User: The target is a TonB-dependent receptor from Cytophagales.

Target sequence: MKKQFLFTLFFAFFFAAMSQIQAQSRTVSGTVKDYEGKALQGITVQIKGTTMGAGTNANGGFKMKAGIGVLLVFSKKGFITEEVAIGNKTQIDVTMYPDTRKGKRKRKKAMKKKK

Starting antibody Fv, numbered sequentially along each chain: VH: QVQLQESGPGLVKPSETLSLTCTVSGGSVSDIFYGWGWIRQPPGKGLEWIGSIYKLGGIYYNPSLKSRVTISVDTSKNQFSLKMNSMTAADTAVYYCARQEVYIDDDNPNFLHYYFDYWGQGTLVTVSS VL: QSALTQPPSVSGAPGQRVAISCTGSSANIGEGSVIHWYQQLPRTAPKLLIYGKDKRASGVPDRFSGSQSGTSASLVITGLQPEDEADYFCQSFDPSLAAFVFGTGTKVTVL

Here is the predicted structure of the unmutated complex.
Amino acid sequence: MKKQFLFTLFFAFFFAAMSQIQAQSRTVSGTVKDYEGKALQGITVQIKGTTMGAGTNANGGFKMKAGIGVLLVFSKKGFITEEVAIGNKTQIDVTMYPDTRKGKRKRKKAMKKKK
Amino acid sequence: QVQLQESGPGLVKPSETLSLTCTVSGGSVSDIFYGWGWIRQPPGKGLEWIGSIYKLGGIYYNPSLKSRVTISVDTSKNQFSLKMNSMTAADTAVYYCARQEVYIDDDNPNFLHYYFDYWGQGTLVTVSS
Amino acid sequence: QSALTQPPSVSGAPGQRVAISCTGSSANIGEGSVIHWYQQLPRTAPKLLIYGKDKRASGVPDRFSGSQSGTSASLVITGLQPEDEADYFCQSFDPSLAAFVFGTGTKVTVL
Repeated sequence: MKKQFLFTLFFAFFFAAMSQIQAQSRTVSGTVKDYEGKALQGITVQIKGTTMGAGTNANGGFKMKAGIGVLLVFSKKGFITEEVAIGNKTQIDVTMYPDTRKGKRKRKKAMKKKK
Repeated sequence: QVQLQESGPGLVKPSETLSLTCTVSGGSVSDIFYGWGWIRQPPGKGLEWIGSIYKLGGIYYNPSLKSRVTISVDTSKNQFSLKMNSMTAADTAVYYCARQEVYIDDDNPNFLHYYFDYWGQGTLVTVSS
Repeated sequence: QSALTQPPSVSGAPGQRVAISCTGSSANIGEGSVIHWYQQLPRTAPKLLIYGKDKRASGVPDRFSGSQSGTSASLVITGLQPEDEADYFCQSFDPSLAAFVFGTGTKVTVL
């Protein structure tokens, strides 16, 4: 019952603020890489408006519970913050760009390709 | 480097409201990577967390104090503040402001773990008639 | 009762090793908790010493080390020096209290 105790701890931490979101939660996962394809460890993946979140491991992977309609904020010092709205997809792969002149240019170019 | 400095009255009468302000320099209270918290320590005793504010996460209070505590931010002055109503002698303590940083546990990366990496020097608040 | 229990005091001669325990329980602190440590010199504010179980804060000598297994953690000081005489507090988050919690504190005395 160690996982049940851990769920209880997690639920109590966010009880007052997130009770309705908890009813719709499911597992989302994915990978965070830079624009050269290198896995990014230590990225914070946080549900906006809460302190609930996860970090990325050595392979850039993360796993967490999140419901449809929440915003995930991907952040780390030295990188441009990315927000992703959670819809039907449960695999969320994110490219992040250094907060540098070159990184900003690469990001701007990538965003234009999506439009 | 970030520095934190508490300011406010050192003496409060019973039933009155405490107002403390923490001025931050060398960093920004609006920075998404940090939390900003208030902690108190009664003379000769341990530490008690009062509450914290996070740019992305919102405001959280110790449930034992929540009914009488308000934390707010003034970004134009780079400050965050504590208001505590209905003060009693039991609230006499040194009050600290502190910055919080997140630790990601590589072995269990599904949780964010906050710690208090920089502290103000503290200010003694005495509640006395 | 605090959620994190520490011995009230420990002592050692200069050069010796002292260890400070920080013990939670599954009712207050579950698996996945992370313990941080603070040093409080007399009449000063707490200062971050160890974060993330075993990571030394900037400027902390390598004679300070931390470890954690389950809901129990240890701070070890080797080569004890007179300036290490202080109060030491562990800290984590207790989901059952919905609060950040500090340990009961340990006074280290250098003999």

Expert: All structures and outcomes here are computed predictions about the binding interface, not measurements.

User: Heavy-chain I104, in CDR-H3, rests against target G55. Were the binder to carry I104D, how would it fare?

Expert: Likely worse than the starting design, which stays. The pose shifts and D104 meets target G42 instead. Heavy-chain D106 and L112 gain contacts with target N57 and T51, but L112 leaves A54. A charged group probably covers the glycine less well than a hydrophobic one.

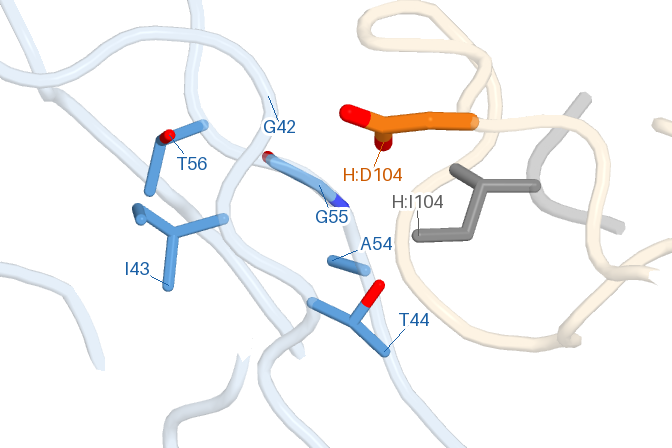
Heavy-chain I104D near target G42, A54 and G55, with the old side chain gray, the new one orange and target residues blue. Throughout, dashed lines are the polar contacts of just the one model drawn; the discussion ignores those that don't recur across predictions.

User: Heavy-chain L56, in CDR-H2, touches target Q46 and V73 and hydrogen-bonds to G49, backbone to backbone. With L56F, which way would binding move?

Expert: Sharply downward, most likely, so leucine stays. No reliable binding pose emerges. The rigid ring may be too bulky for this spot.

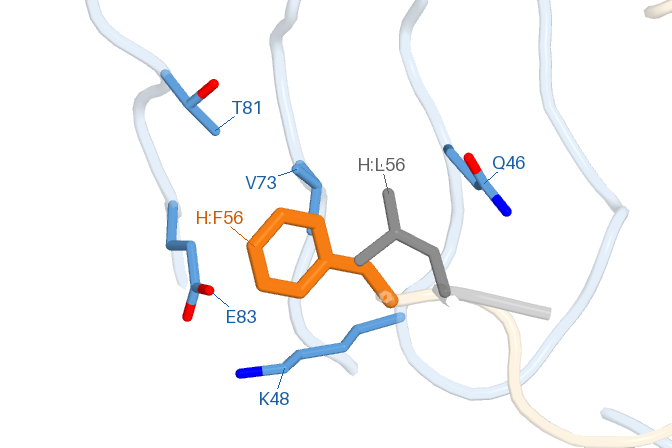
Heavy-chain L56F near target Q46, K48 and V73.

User: Heavy-chain F33, in CDR-H1, lies against target S75, K76 and K77. How would F33H alter engagement?

Expert: It is predicted to strengthen engagement, giving a new best design so far. H33 still lies against K76 and K77. A smaller, more polar ring plausibly suits these lysine surroundings better.

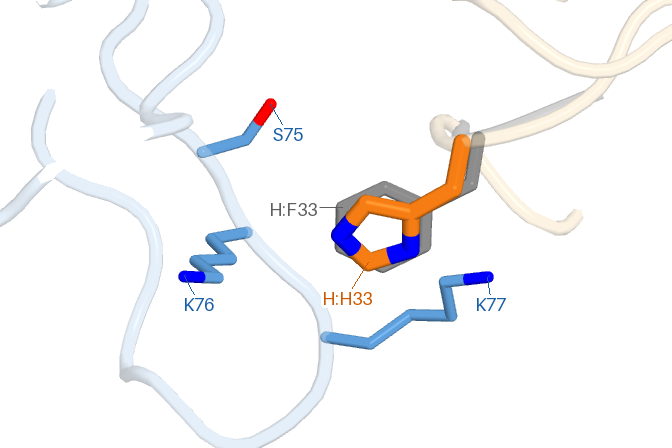
Heavy-chain F33H beside target S75, K76 and K77.

User: Light-chain S96, in CDR-L3, has no lasting target contact. Predict the consequence of S96N.

Expert: Probably no change in engagement, and it is not kept. N96 also stays clear of the target, so exchanging small polar residues seems to matter little here.

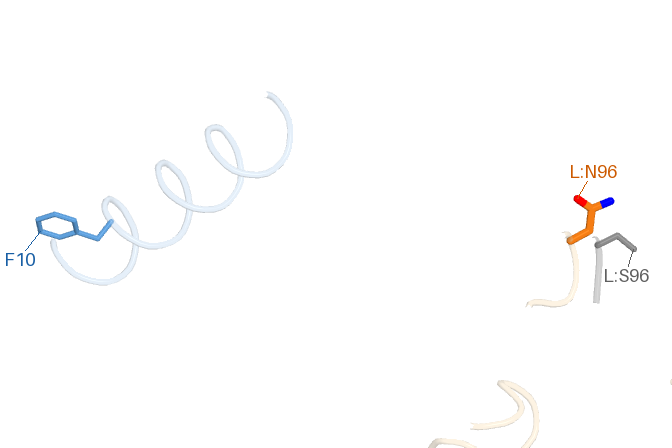
Light-chain S96N, shown with target F10.

User: Light-chain A99, in the same loop, also lacks a steady contact. How would A99V fare?

Expert: Likely better than the best design so far, and it is carried forward. V99 makes no steady contact itself, but light-chain P95 gains a backbone hydrogen bond to target T51, light-chain A98 settles against T51, and heavy-chain F111 reaches target M52. The branched valine may help position the neighboring loops.

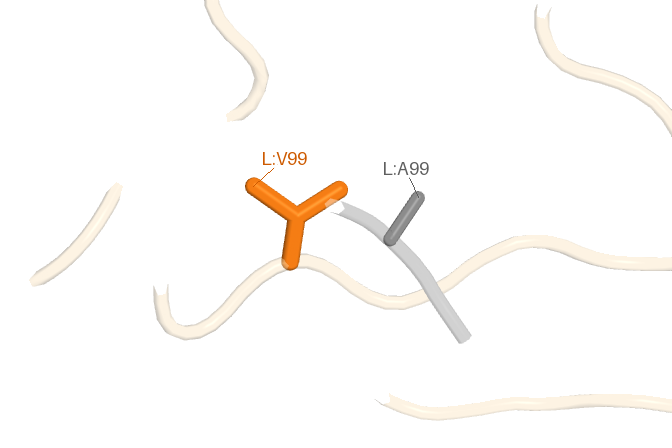
Light-chain A99V, with no target residue near enough to draw.

User: Light-chain A98 now touches target T51. If the design acquires A98S, where does binding go?

Expert: Probably nowhere, so alanine stays. S98 hydrogen-bonds to T51, while light-chain P95 loses its bond to that residue. The gain and loss may cancel.

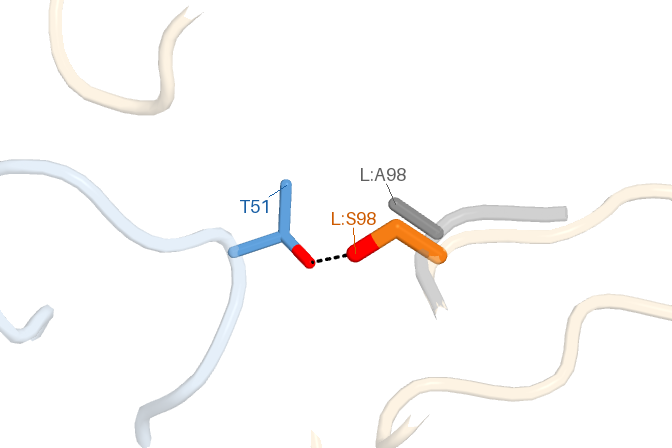
Light-chain A98S beside target T51.

User: Light-chain G30, in CDR-L1, has no regular contact with the target. What would G30E do to engagement?

Expert: It is expected to leave engagement unchanged and is not adopted. E30 finds no partner either, presumably lying too far away for its charge to matter.

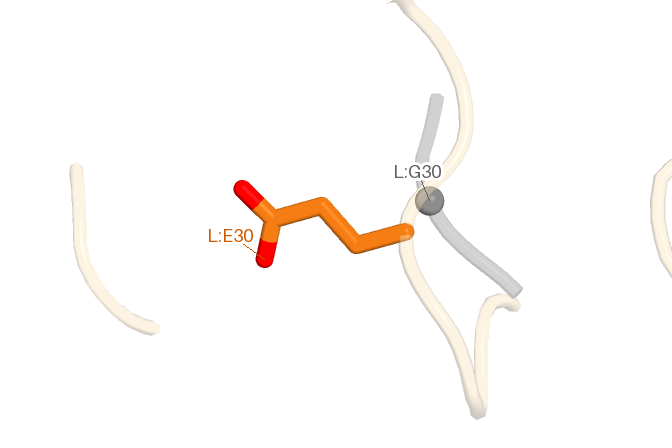
Light-chain G30E, with no target residue in drawing range.

User: In the current model, heavy-chain H33 touches target S75, K76 and K77. Predict the effect of H33E.

Expert: Probably much weaker engagement, so histidine stays. The complex has no convincing pose. Although an acid looks attractive beside lysines, this site may need a flat ring against their side chains more than an opposite charge.

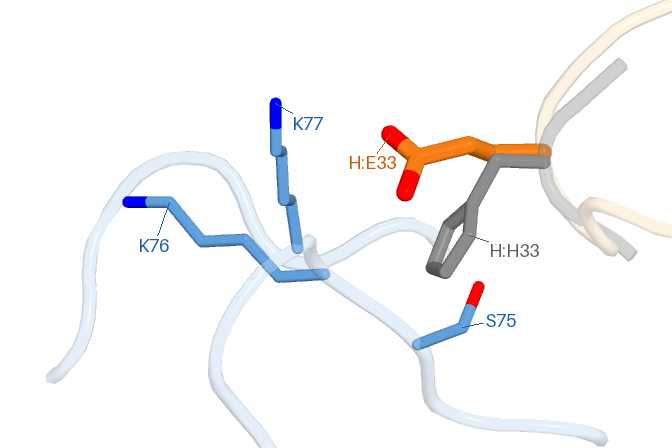
Heavy-chain H33E near target S75, K76 and K77.

User: Heavy-chain G57, in CDR-H2, only grazes target Q46, G49 and T50. How would a binder with G57L compare?

Expert: Likely far worse than the best design so far, which keeps glycine. The prediction yields no dependable pose. Leucine may crowd the target or disfavor a backbone shape that glycine allows.

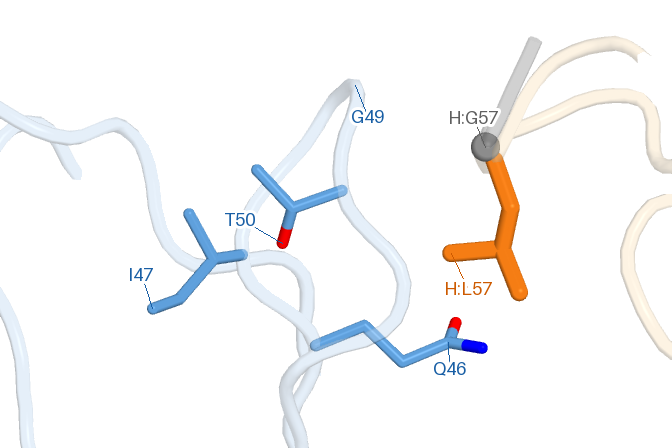
Heavy-chain G57L near target Q46, G49 and T50.

User: Back at heavy-chain H33, against target S75, K76 and K77, which way would H33Y move binding?

Expert: Far downward, most likely, and histidine remains. Y33 touches the same residues, and heavy-chain I104 gains target G42. However, heavy-chain F111 and L112 lose target M52, and light-chain P95 loses its bond to T51. The larger ring may displace the binder, which fits histidine also outdoing phenylalanine.

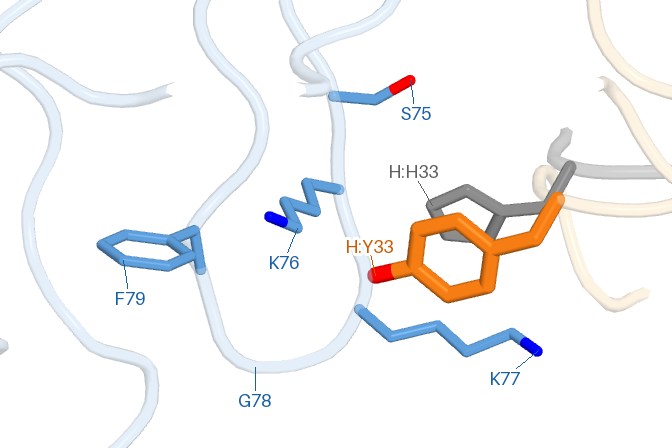
Heavy-chain H33Y near target S75, K76, K77 and F79.

User: Heavy-chain L56 still touches target Q46 and V73, with its backbone bonded to G49. How would L56T affect engagement?

Expert: It is predicted to weaken engagement, so leucine stays. T56 keeps the backbone bond and hydrogen-bonds to Q46, but no longer reaches V73, and heavy-chain L112 loses target M52. Given the phenylalanine result, this position seems to need a medium-sized aliphatic side chain.

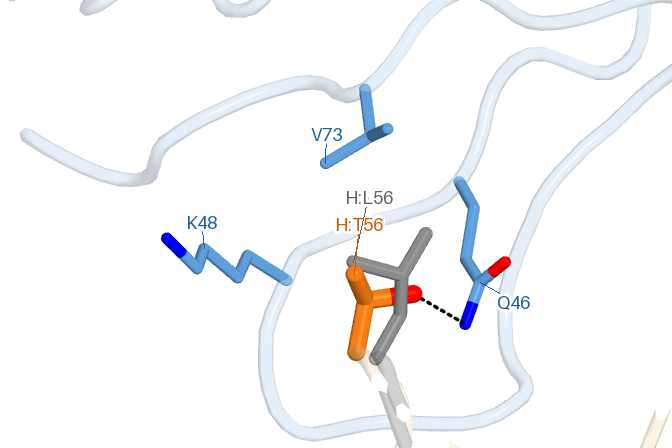
Heavy-chain L56T near target Q46, K48 and V73.

User: Heavy-chain Q100, at the base of CDR-H3, makes no steady target contact. What follows from Q100I?

Expert: Probably stronger engagement, making this the best design so far. I100 also stays off the target. Heavy-chain I104 gains target G42 and Y114 meets T51, while heavy-chain Y60 and F111 lose hydrogen bonds to the backbones of target G49 and G53, and L112 leaves M52. These mixed shifts do not explain the gain, though isoleucine might support the loop from within.

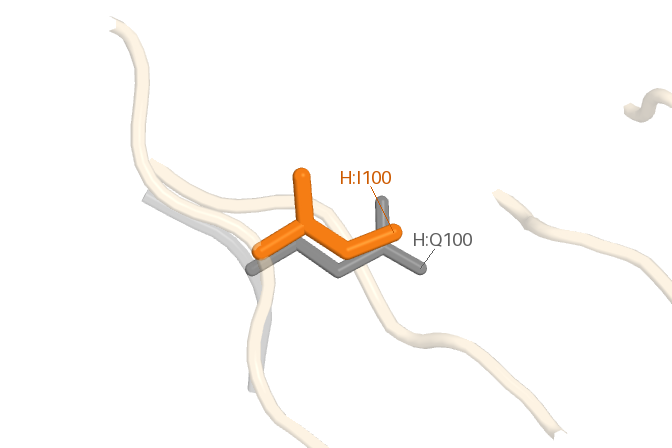
Heavy-chain Q100I, with no target residue close enough to show.

User: Heavy-chain G57 now brushes target Q46, G49, T50 and T51. Were it changed by G57Y, how would the binder fare?

Expert: Likely far worse, so glycine stays. Y57 hydrogen-bonds to Q46 and lies against it and T50. Heavy-chain Y60, D106 and Y114 gain hydrogen bonds to target G49, Q41 and Q46, respectively. Yet heavy-chain L56 loses target V73 and Y114 loses its packing against T51. As with leucine, a bulky side chain seems to spoil the close fit.

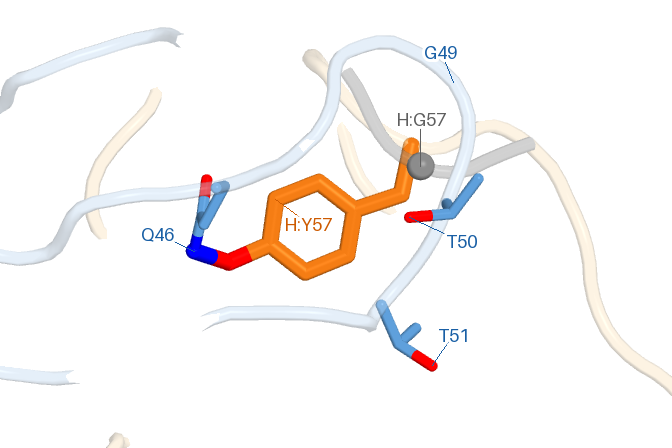
Heavy-chain G57Y near target Q46, G49, T50 and T51.

User: Light-chain P95, in CDR-L3, lightly touches target T51 and M52. With P95E, which direction would binding take?

Expert: It probably stays flat, and proline is retained. E95 rests against M52 and hydrogen-bonds to the target G53 backbone. Heavy-chain Y60, D106 and Y114 add hydrogen bonds to target G49, Q41 and T51. The contacts do not explain the flat result, though shedding water and losing proline's rigidity could offset them.

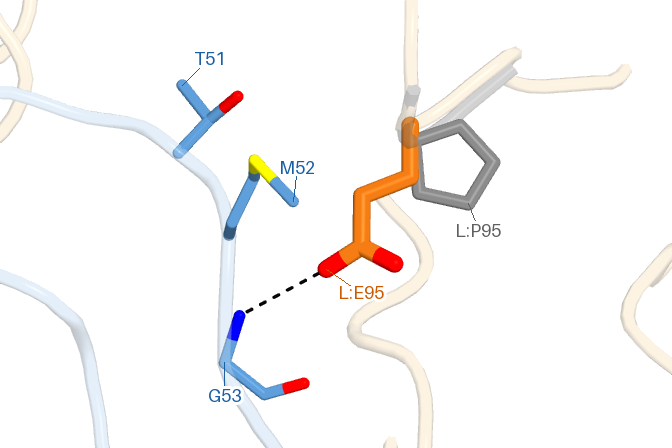
Light-chain P95E near target T51, M52 and G53.

User: Heavy-chain L112, in CDR-H3, lies across target T44, Q46, G53 and A54. How would L112E change engagement?

Expert: It is predicted to weaken engagement greatly and is dropped. No credible pose is found. Glutamate would probably bury a charge against uncharged strands with nothing to balance it.

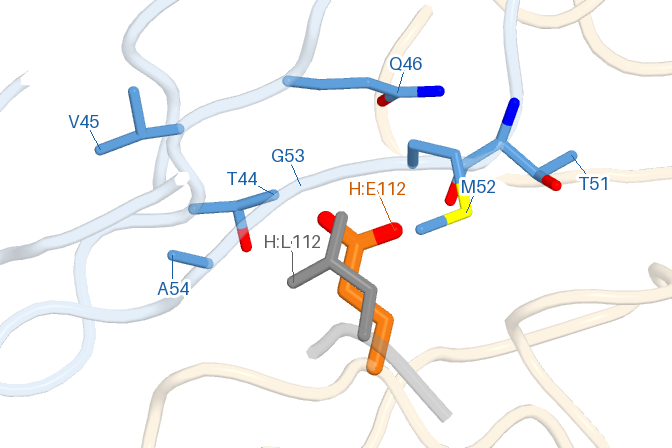
Heavy-chain L112E near target T44, Q46, G53 and A54.

User: Which design comes out best overall?

Expert: The one with heavy-chain F33H/Q100I and light-chain A99V. It is predicted to bind far better than the start, with a confidently modelled interface.

Its sequence: VH: QVQLQESGPGLVKPSETLSLTCTVSGGSVSDIHYGWGWIRQPPGKGLEWIGSIYKLGGIYYNPSLKSRVTISVDTSKNQFSLKMNSMTAADTAVYYCARIEVYIDDDNPNFLHYYFDYWGQGTLVTVSS VL: QSALTQPPSVSGAPGQRVAISCTGSSANIGEGSVIHWYQQLPRTAPKLLIYGKDKRASGVPDRFSGSQSGTSASLVITGLQPEDEADYFCQSFDPSLAVFVFGTGTKVTVL

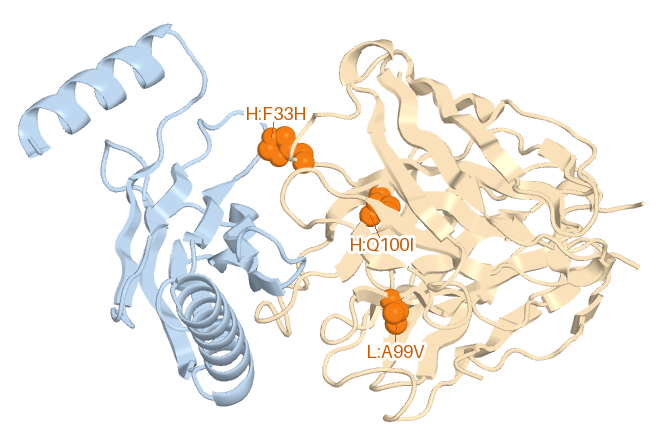
The whole final complex, with the target pale blue, the binder pale orange and side chains that differ from the start as orange spheres.

User: What does this target want from a binder?

Expert: The predictions favor aliphatic side chains over its strands: heavy-chain L112 across target T44, Q46, G53 and A54, I104 against G42 and G55, and L56 against V73. They favor glycine at heavy-chain 57 and histidine's compact ring at heavy-chain 33, beside target K76 and K77.

Other modelled contacts come from positions never varied. Heavy-chain Y34 hydrogen-bonds to target K77 and E101 forms a salt bridge with it, while heavy-chain Y54, Y60 and Y114 gather around target T51. Heavy-chain I32 touches target T81, and P109 bonds to G55 through the backbone.

Away from direct contact, the predictions favor branched hydrophobic residues at heavy-chain 100 and light-chain 99, while the changes tried at light-chain 30, 95, 96 and 98 make little difference. They argue against acids at heavy-chain 33, 104 and 112, larger rings at 33, phenylalanine or threonine at 56, and bulk at 57. Extra hydrogen bonds alone are no guarantee of better predicted binding.